# Helix 2 on the sheet face of an AraC-family ligand-binding domain

The target is an AraC family ligand binding domain-containing protein from Savagea. The binder is a 63-residue minibinder, changed by a few mutations at a time.

Target sequence: MQKYHIPKQSKKVQAIIQSPPLHVMTVQLKEGEQLAKHQVGRHVLIIVREGRVIFEGESGTFPLTQDDVFHMHPDTPHSVTAVEDTQFFLIQYDE

Starting binder sequence: MTKEEMKRRIKELDAKVEAFKRKARETGDYSEEERRAATAYSYERNYILLEYLANGAKYEPPQ

Structure prediction before any mutation:
């Protein structure tokens, strides 16, 4: 069992756990900032810590808050827009 | 890293991951060491890509 501390002064992207088969990062975006369309070759879970963010993909548009867990299969193209100051966990895992 | 260094490293890591995937798909002949290395390349690529995009850059997928 291991506890990880998240620094208060995190970068825009901060690696928290880098131990395959599991990676956990925090992503921090100010209101209006975006991650341009991209994809990754892993399962991804998104859990919002604070704020509101929109994930857009071919299957639709997904506004997320702390009430949501969002999953993407490997190689799912998407873009991300922060509609207010937002921080979320980005969890990547292998099958 | 600068934006140009990130872009170059992302392309390099994508090529390494694709080379492993091609070998595995076409031959079925690879070591556990090769698989673990490709996994590590993939995680490094995804981390650098997120930093690159978070600073307003656009990504061009390999093709």
């Amino acid at each position: 069992m291991q506890k990880y501390h998240i620094p208060k002064q995190s970068k825009k992207v901060q690696a928290i756990i880098q131990s395959p088969p599991l990676h956990v990062m925090t992503v921090q975006l100010k209101e209006g900032e975006q991650l341009a369309k991209h994809q990754v070759g892993r399962h991804v879970l998104i859990i919002v810590r604070e704020g509101r963010v929109i994930f857009e993909g071919e299957s639709g548009t997904f506004p997320l808050t702390q009430d949501d867990v969002f999953h993407m299969h490997p190689d799912t193209p998407h873009s991300v827009t922060a509609v207010e100051d937002t921080q979320f966990f980005l969890i990547q895992y292998d099958e | 890293m600068t934006k140009e260094e990130m872009k170059r490293r992302i392309k390099e890591l994508d090529a390494k991951v694709e080379a492993f995937k091609r070998k595995a798909r076409e031959t079925g002949d690879y070591s556990e060491e090769e698989r673990r290395a490709a996994t590590a390349y993939s995680y490094e690529r995804n981390y650098i890509l997120l930093e690159y995009l978070a600073n307003g850059a656009k990504y061009e997928p390999p093709q």

## The target face and the helix that meets it

Structures and outcomes alike are computed: a structure prediction model's interface score, not an assay, decides how each variant is judged. Whether any of these designs binds in reality is unknown.

The modelled site has three parts. Target strand residues V13, A15, M25 and L90 form a largely nonpolar floor. Along one side run P20, P21, H23, R42 and Q92, a more polar stretch, with V40 close by. At the other end lie K12, L35, A36 and H38.

In the starting design, the binder's second helix made nearly all the contacts. Its Y47 and L50 covered the floor, Y43 lay among P20, H23, R42 and Q92, and L53 sat at the L35 end. Each trial below changed the best design so far, which at first was this starting design.

## Helix 2 near K12, L35 and H38

Trial 1 tested L53→N. The change seems, by prediction, to hurt badly, so the starting design was kept. Binder L53 had rested against target L35, A36 and H38. The asparagine could not be placed reliably, so its own contacts are unknown. A likely reason is that a polar amide is a poor substitute for leucine beside nonpolar L35 and A36.

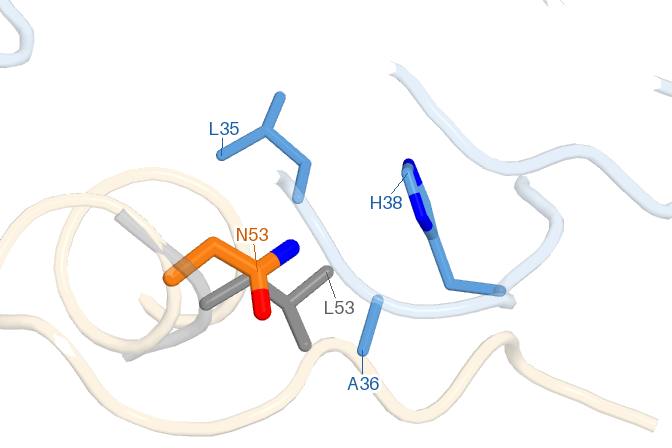
Close-up of L53→N laid onto the earlier design's pose, near target L35, A36 and H38, with the old side chain gray, the new one orange and the target's residues blue. In every panel, a dashed line is a polar contact in that particular model; the text follows the consensus of the predictions, so the two can differ.

Trial 2 combined S42→D + E51→W + L53→F + A54→Y. Predicted classification: affinity-reducing, and the starting design stayed in place. Before the change, binder S42 hydrogen-bonded to target R42, E51 lay on V13, L53 covered the L35 patch and A54 touched K12. The model gave no dependable position for the replacements. Three bulky aromatics arriving together may have crowded the interface, but the trial cannot say which mutation mattered.

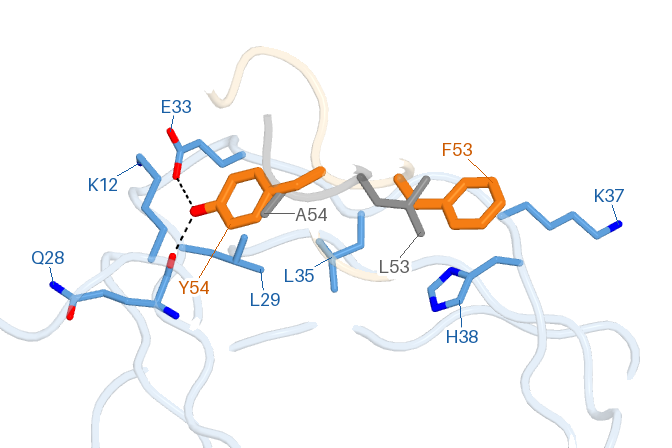
Close-up of L53→F and A54→Y, with target K12, Q28, L29, E33, L35, K37 and H38.

Trial 3 combined T39→W + N46→W + L50→Y + Y59→T. The binder bearing them is predicted to stick to the target far worse than the best design so far, which was unchanged. The original T39 made a hydrogen bond from its backbone to target R42, N46 hydrogen-bonded to Q92 and touched V40, and L50 sat on V13, M25 and L90. Y59 made only light contact with K37 and H38. The new contacts could not be read with confidence. Losing the polar N46 side chain opposite Q92 may have contributed, though four changes came at once.

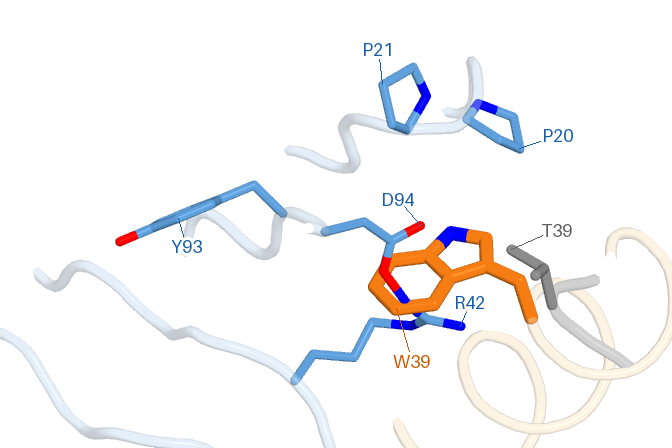
Close-up of T39→W laid onto the earlier design's pose, with target P20, P21, R42, Y93 and D94.

Trial 4 assessed the A54→R variant, whose predicted binding is much weaker than that of the best design so far; the starting design remained the reference. The small alanine had lain against target K12. No trustworthy pose emerged for the arginine, but bringing a second positive charge close to K12 would plausibly cause repulsion.

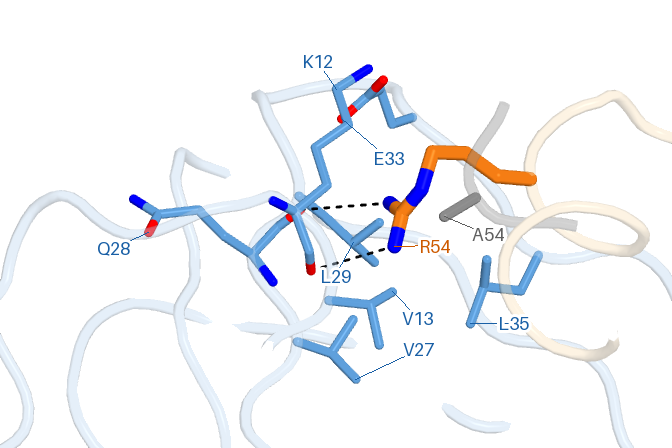
Close-up of A54→R, with target K12, V13, V27, Q28, L29, E33 and L35.

Trial 5: let's talk about L49→I. It is predicted to hurt binding, and it was not carried forward. Binder L49 had rested on target H38; where the isoleucine would sit is uncertain. The two side chains are equally greasy and similar in size, so the contacts do not explain the result.

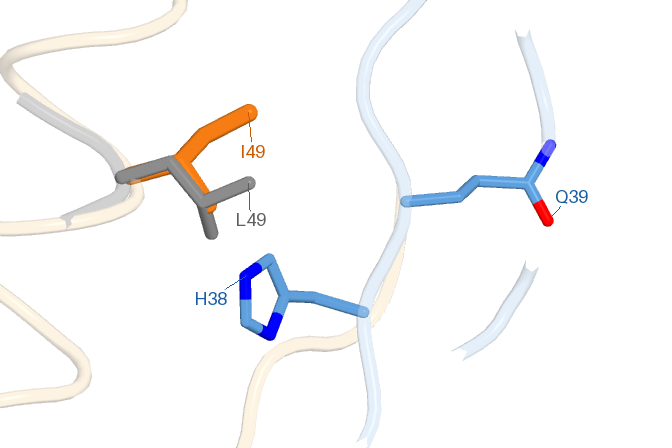
Close-up of L49→I, with target H38 and Q39.

## The middle of the helix, beside G41, R42 and Q92

Trial 6 combined Y43→M + N46→V + A54→M + N55→W. Together they seem, by prediction, to hurt greatly, leaving the starting design as the best. Y43 had touched target P20, H23, R42 and Q92 and hydrogen-bonded to the backbone of P21, while N46 had bonded to Q92. A54 lay on K12, and N55 only grazed it. The variant's contacts were too uncertain to interpret. Methionine and valine cannot make the side-chain hydrogen bonds of the residues they replaced, which may be part of the cost.

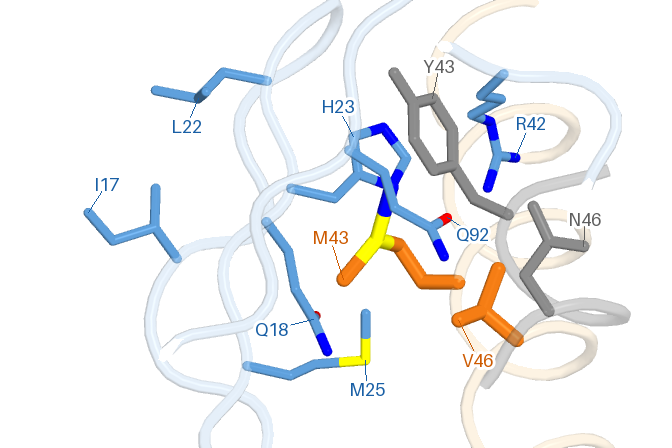
Close-up of Y43→M and N46→V, with target I17, Q18, L22, H23, M25, R42 and Q92.

Trial 7 paired S42→Y + N46→W. Predicted classification: strongly affinity-reducing, with no change to the best design so far. The starting residues had hydrogen-bonded to target R42 and Q92 respectively, and N46 also touched V40. The prediction did not settle on a usable pose for either aromatic. Tryptophan is a bulky replacement for asparagine in this polar spot, a possible reason for the loss, but the pair alone does not separate the two effects.

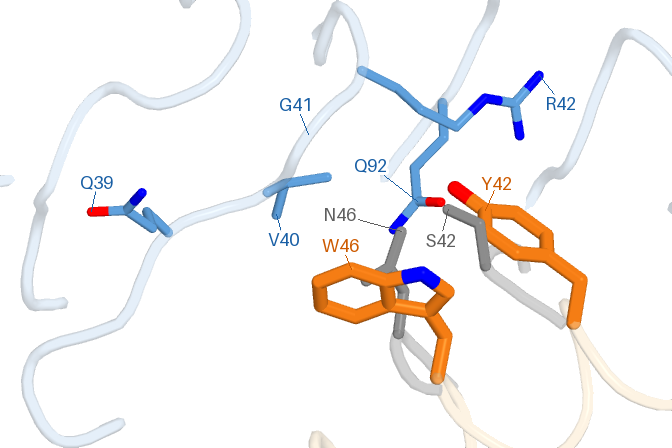
Close-up of S42→Y and N46→W, with target Q39, V40, G41, R42 and Q92.

Trial 8 tested S42→Y alone. The binder bearing it is predicted to stick to the target better than the starting design, and it became the best design so far. Serine's hydrogen bond to target R42 gave way to a tyrosine that lay against G41 and R42 and hydrogen-bonded to the backbone of G41. Elsewhere, binder T39 gained P20, Y47 gained Q14 and L50 gained V27, while R45 lost its bond to the backbone of Q39 and L49 its hold on H38. The larger aromatic surface, with a hydroxyl still available, probably helped. In trial 7, then, suspicion falls on N46→W or on the pairing.

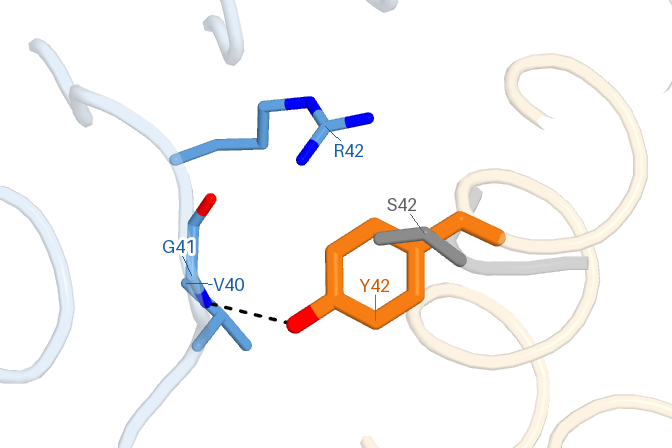
Close-up of S42→Y, with target V40, G41 and R42.

## The nonpolar floor and the L35 end

Trial 9 assessed the L53→K + N55→V variant, whose predicted binding is far weaker than that of the best design so far; the S42→Y design was retained. Its L53 rested on target L35 and H38, and N55 made slight contact with K12. The replacements had no reliable placement. A charged lysine is likely to be a poor partner for L35, although N55→V was not tested separately.

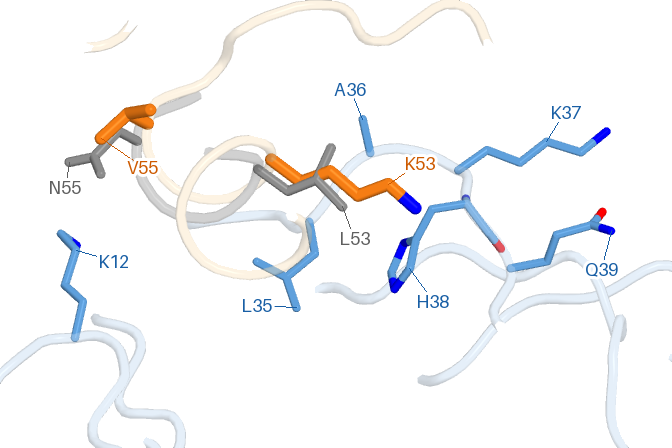
Close-up of L53→K and N55→V laid onto the earlier design's pose, with target K12, L35, A36, K37, H38 and Q39.

Trial 10: let's talk about Y42→V + L49→R + L50→W + L53→V. It is predicted to hurt binding severely, so Y42 and its neighbors stayed. Y42 had held G41 and R42, L50 had covered target V13, M25, V27 and L90, L53 had touched L35 and H38, and L49 had brushed H38 and Q39. None of the new contacts could be modelled confidently. Valine loses tyrosine's aromatic ring and hydroxyl, one plausible cost among four changes.

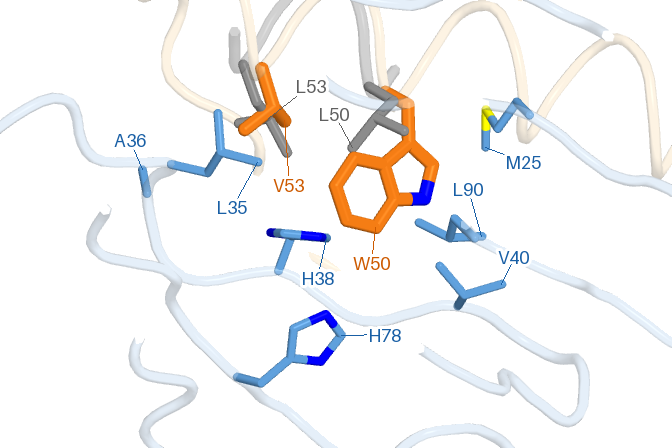
Close-up of L50→W and L53→V, with target M25, L35, A36, H38, V40, H78 and L90.

Trial 11 paired L50→E + A54→M. The change seems, by prediction, to hurt a great deal, and the best design so far stood. L50 had sat on target V13, M25, V27 and L90, with A54 against K12. The new arrangement was unclear. Placing a negative charge over that nonpolar floor probably carries a penalty, though the methionine's share is unknown.

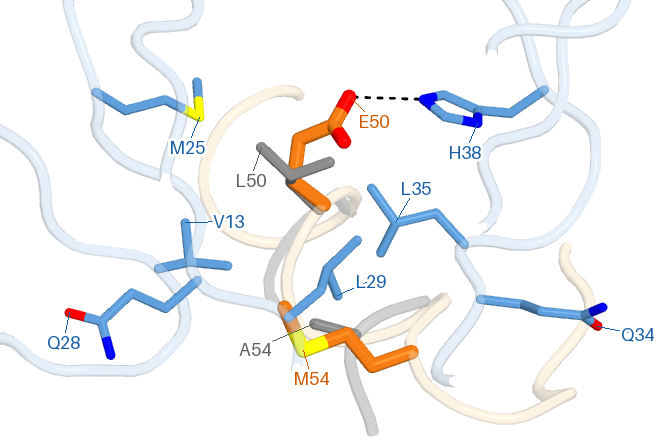
Close-up of L50→E and A54→M, with target V13, M25, Q28, L29, Q34, L35 and H38.

## From P20 and P21 across to Q92

Trial 12 combined A19→S + T39→Y + N46→H + K58→D. Predicted classification: affinity-reducing; the S42→Y design remained the best. Here the contacts were readable. Y39 touched target P20, P21 and D94 and hydrogen-bonded to D94, where T39 had met only P20. H46 kept the bond to Q92 and the contact with V40, and added M25, L90 and Q92. R45 regained its bond to the backbone of Q39. Position 19 lay off the interface, and position 58 only skimmed A36 before and after. Meanwhile Y42 lost its bond to the backbone of G41, and Y43 left P20 and the backbone of P21 for Q18 and M25. Those losses may have outweighed the gains.

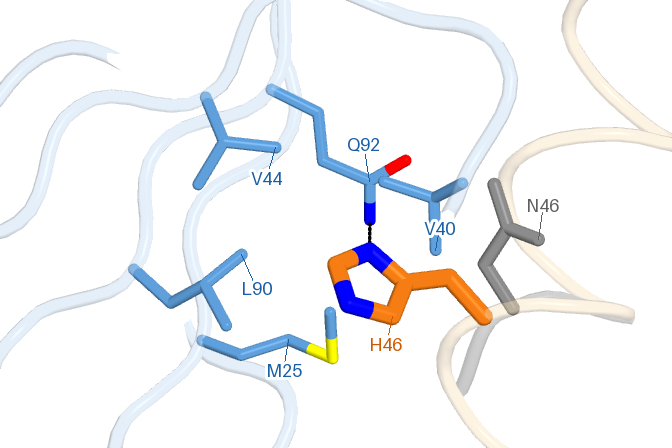
Close-up of N46→H, with target M25, V40, V44, L90 and Q92.

Trial 13 combined T39→E + Y43→I + N46→E + A54→M. The binder bearing them is predicted to stick to the target far worse than the best design so far, which was kept. Y43 had contacted target P20, P21, L22, H23 and R42 and bonded to the backbone of P21. T39 lay on P20, N46 on V40 with a bond to Q92, and A54 on K12. The replacements' contacts remained unresolved. Isoleucine removes both the aromatic ring and the hydroxyl, a possible contributor within this group.

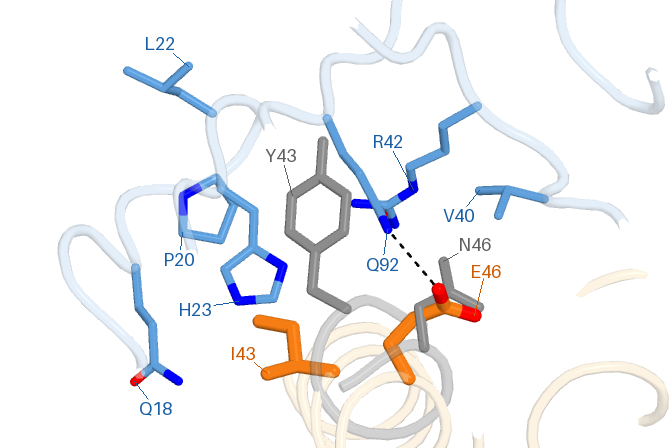
Close-up of Y43→I and N46→E, with target Q18, P20, L22, H23, V40, R42 and Q92.

Trial 14 assessed the Y43→W + L50→I variant, whose predicted binding is stronger than that of the best design so far, and it took over that place. W43 kept target P20, P21, L22, H23 and R42 and added Q92 and Y93, but gave up the hydrogen bond to the backbone of P21. I50 kept V13, M25 and L90 without V27. T39 lost P20, N46 its bond to Q92, and Y47 its contact with Q14. Tryptophan's broader aromatic surface may explain the gain, though the pair was not separated.

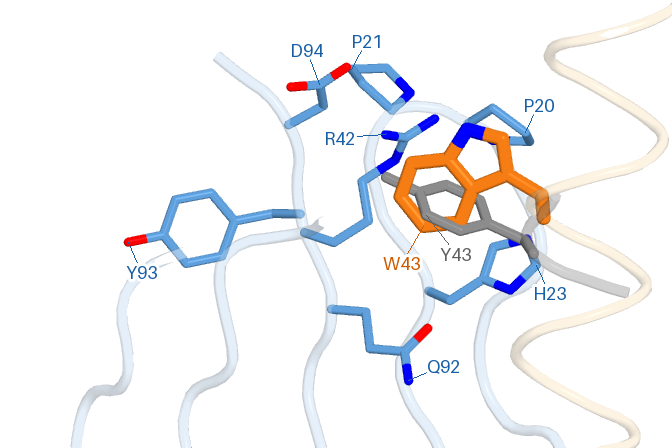
Close-up of Y43→W, with target P20, P21, H23, R42, Q92, Y93 and D94.

## The R42 corner and the V13 strand

Trial 15: let's talk about N46→D + E51→L. It is predicted to hurt binding, so the trial 14 design was kept. D46 formed a salt bridge with target R42, a side-chain hydrogen bond to the backbone of G41 and a backbone hydrogen bond to Q92, while still touching V40. L51 met V13, as E51 had. W43 gained D94, but Y42 lost its bond to the backbone of G41 and I50 lost V13. Even so, the contacts do not clearly account for the result.

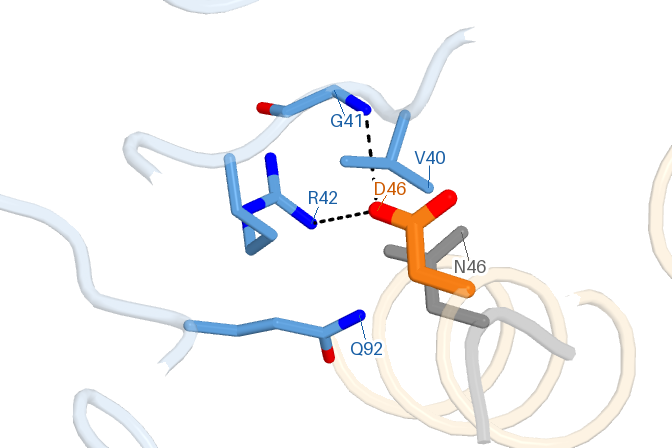
Close-up of N46→D from the N46→D + E51→L variant, with target V40, G41, R42 and Q92.

Trial 16 paired E51→Y + L53→Y. Together they seem, by prediction, to hurt greatly, and neither was carried forward. E51 had lain on target V13, and L53 on L35 and H38. Where the tyrosines would settle could not be determined. Two larger, partly polar side chains may fit this end poorly, but their effects cannot be divided.

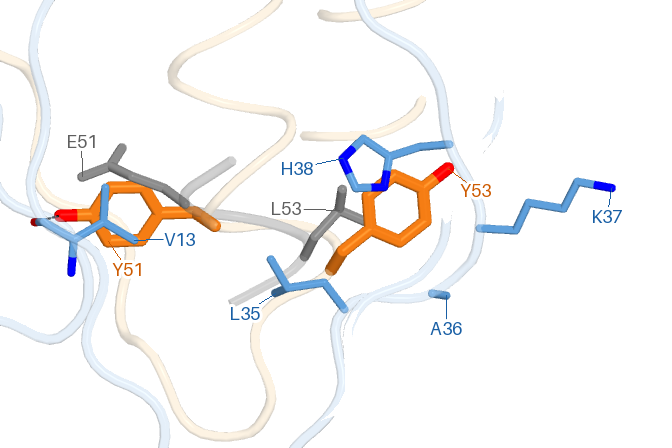
Close-up of E51→Y and L53→Y, with target V13, L35, A36, K37 and H38.

Trial 17 tested N46→D alone. Predicted classification: affinity-neutral, and the trial 14 design stayed the reference. D46 made the same contacts as in trial 15. Y42 now hydrogen-bonded to target D75, and W43 touched and hydrogen-bonded to D94. In exchange, Y42 lost the backbone of G41 and its contact with R42, and I50 lost V13. The new polar contacts were probably offset by those losses. The comparison with trial 15 suggests that E51→L was unfavorable in that setting.

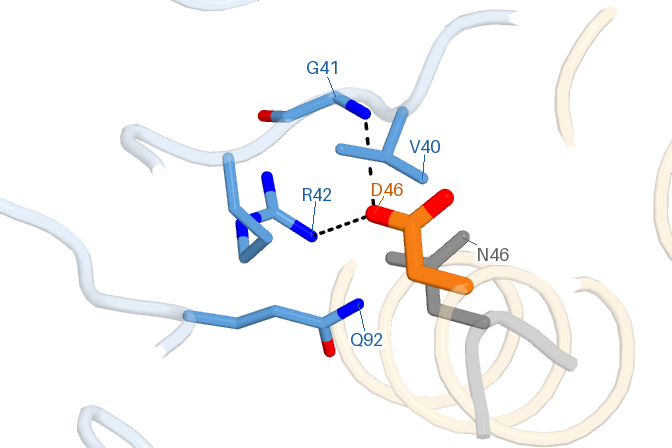
Close-up of N46→D as a single mutation, with target V40, G41, R42 and Q92.

Trial 18 combined N46→D + Y47→W + E51→L + A54→V. The binder bearing them is predicted to stick to the target better than the trial 14 design, and it became the best design so far. D46 kept its salt bridge with target R42 and its bond to the backbone of G41. W47 held V13, A15 and M25 and added Q18. V54 touched V13 and L35 as well as K12, and L51 stayed on V13. Y42 and W43 again bonded to D75 and D94, with Y42 giving up the backbone of G41 and its contact with R42. Since N46→D alone was neutral and adding E51→L was unfavorable, the benefit probably involves the extra nonpolar surface of Y47→W, A54→V or both.

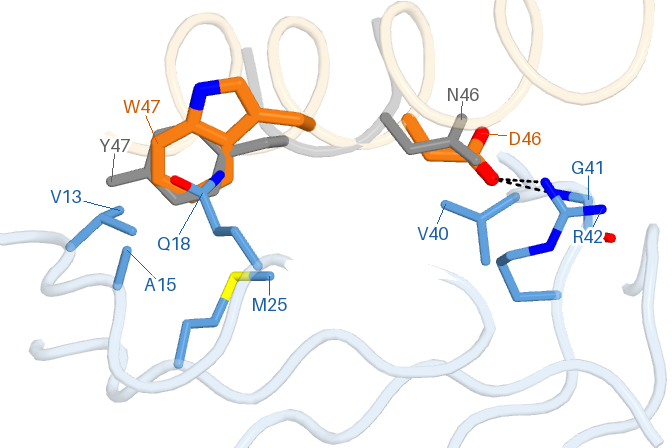
Close-up of N46→D and Y47→W, with target V13, A15, Q18, M25, V40, G41 and R42.

## The end of helix 2 and the loop beyond

Trial 19 assessed the Y42→L + V54→G + K58→R + Y59→T variant, whose predicted binding is weaker than that of the best design so far; the trial 18 design was kept. L42 touched target G41 and R42 but lost the bond to D75. G54 made only slight contact with K12, V13 and L35. R58 gained a backbone-to-backbone hydrogen bond with Q34, T59 moved from H38 to G32, and D46 gained a backbone bond to Q92, while L53 lost L35. Glycine's lack of a side chain probably cost nonpolar contact, but the four effects remain entangled.

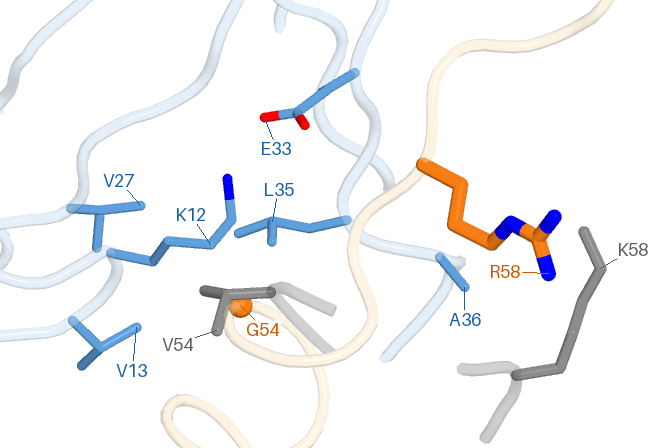
Close-up of V54→G and K58→R, with target K12, V13, V27, E33, L35 and A36.

The best design overall was therefore the one from trial 18, predicted to bind far better than the starting design. It carries S42→Y, Y43→W, N46→D, Y47→W, L50→I, E51→L and A54→V.

Final binder sequence: MTKEEMKRRIKELDAKVEAFKRKARETGDYSEEERRAATAYYWERDWILILYLVNGAKYEPPQ

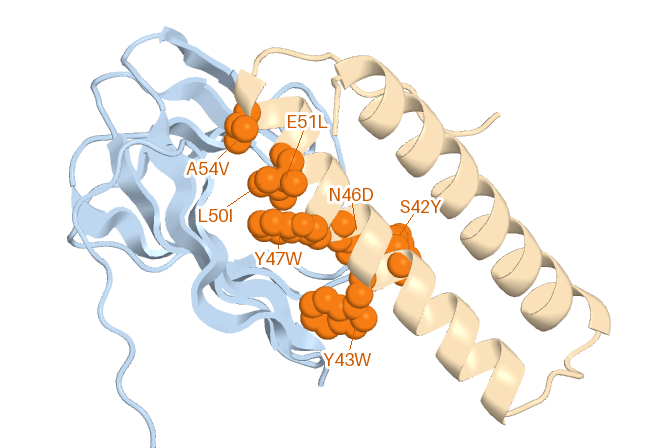
The whole final complex, with the target pale blue, the binder pale orange and the side chains that differ from the start shown as orange spheres.

## What this target wants from a binder

The predictions favor one helix that pairs a nonpolar face with a polar, aromatic edge. Over target V13, M25 and L90, binder position 50 wants leucine or isoleucine; tyrosine, tryptophan and glutamate appeared there only in groups that lost. Next to it, position 47 can be aromatic, and tryptophan was part of the best combination.

Along P20 to Q92, position 43 favors a large aromatic. Tryptophan came in with a gain, though alongside L50→I, while methionine and isoleucine appeared only in losing groups. Position 42 has the clearest positive result: tyrosine improved the prediction by itself, beside G41 and R42. At position 46, asparagine and aspartate scored alike when compared directly. Glutamate failed in company, so a negative charge alone is not a safe rule, and tryptophan is best avoided.

At the L35 and H38 end, leucine at 53 is worth keeping: asparagine alone was strongly unfavorable, and no other replacement appeared in a winning variant. Leucine at 49 also did better than isoleucine, for reasons the contacts do not show. Position 54, near K12, suits a small nonpolar residue such as alanine or valine, and arginine should be avoided.

Some questions stay open. Leucine at 51 looked unfavorable in one setting yet belongs to the best design, and changes at 39, 55, 58 and 59 were never tested alone. Adding contacts was also no guarantee of a better prediction: several variants gained hydrogen bonds without improving, so each new contact should be weighed against those it displaces.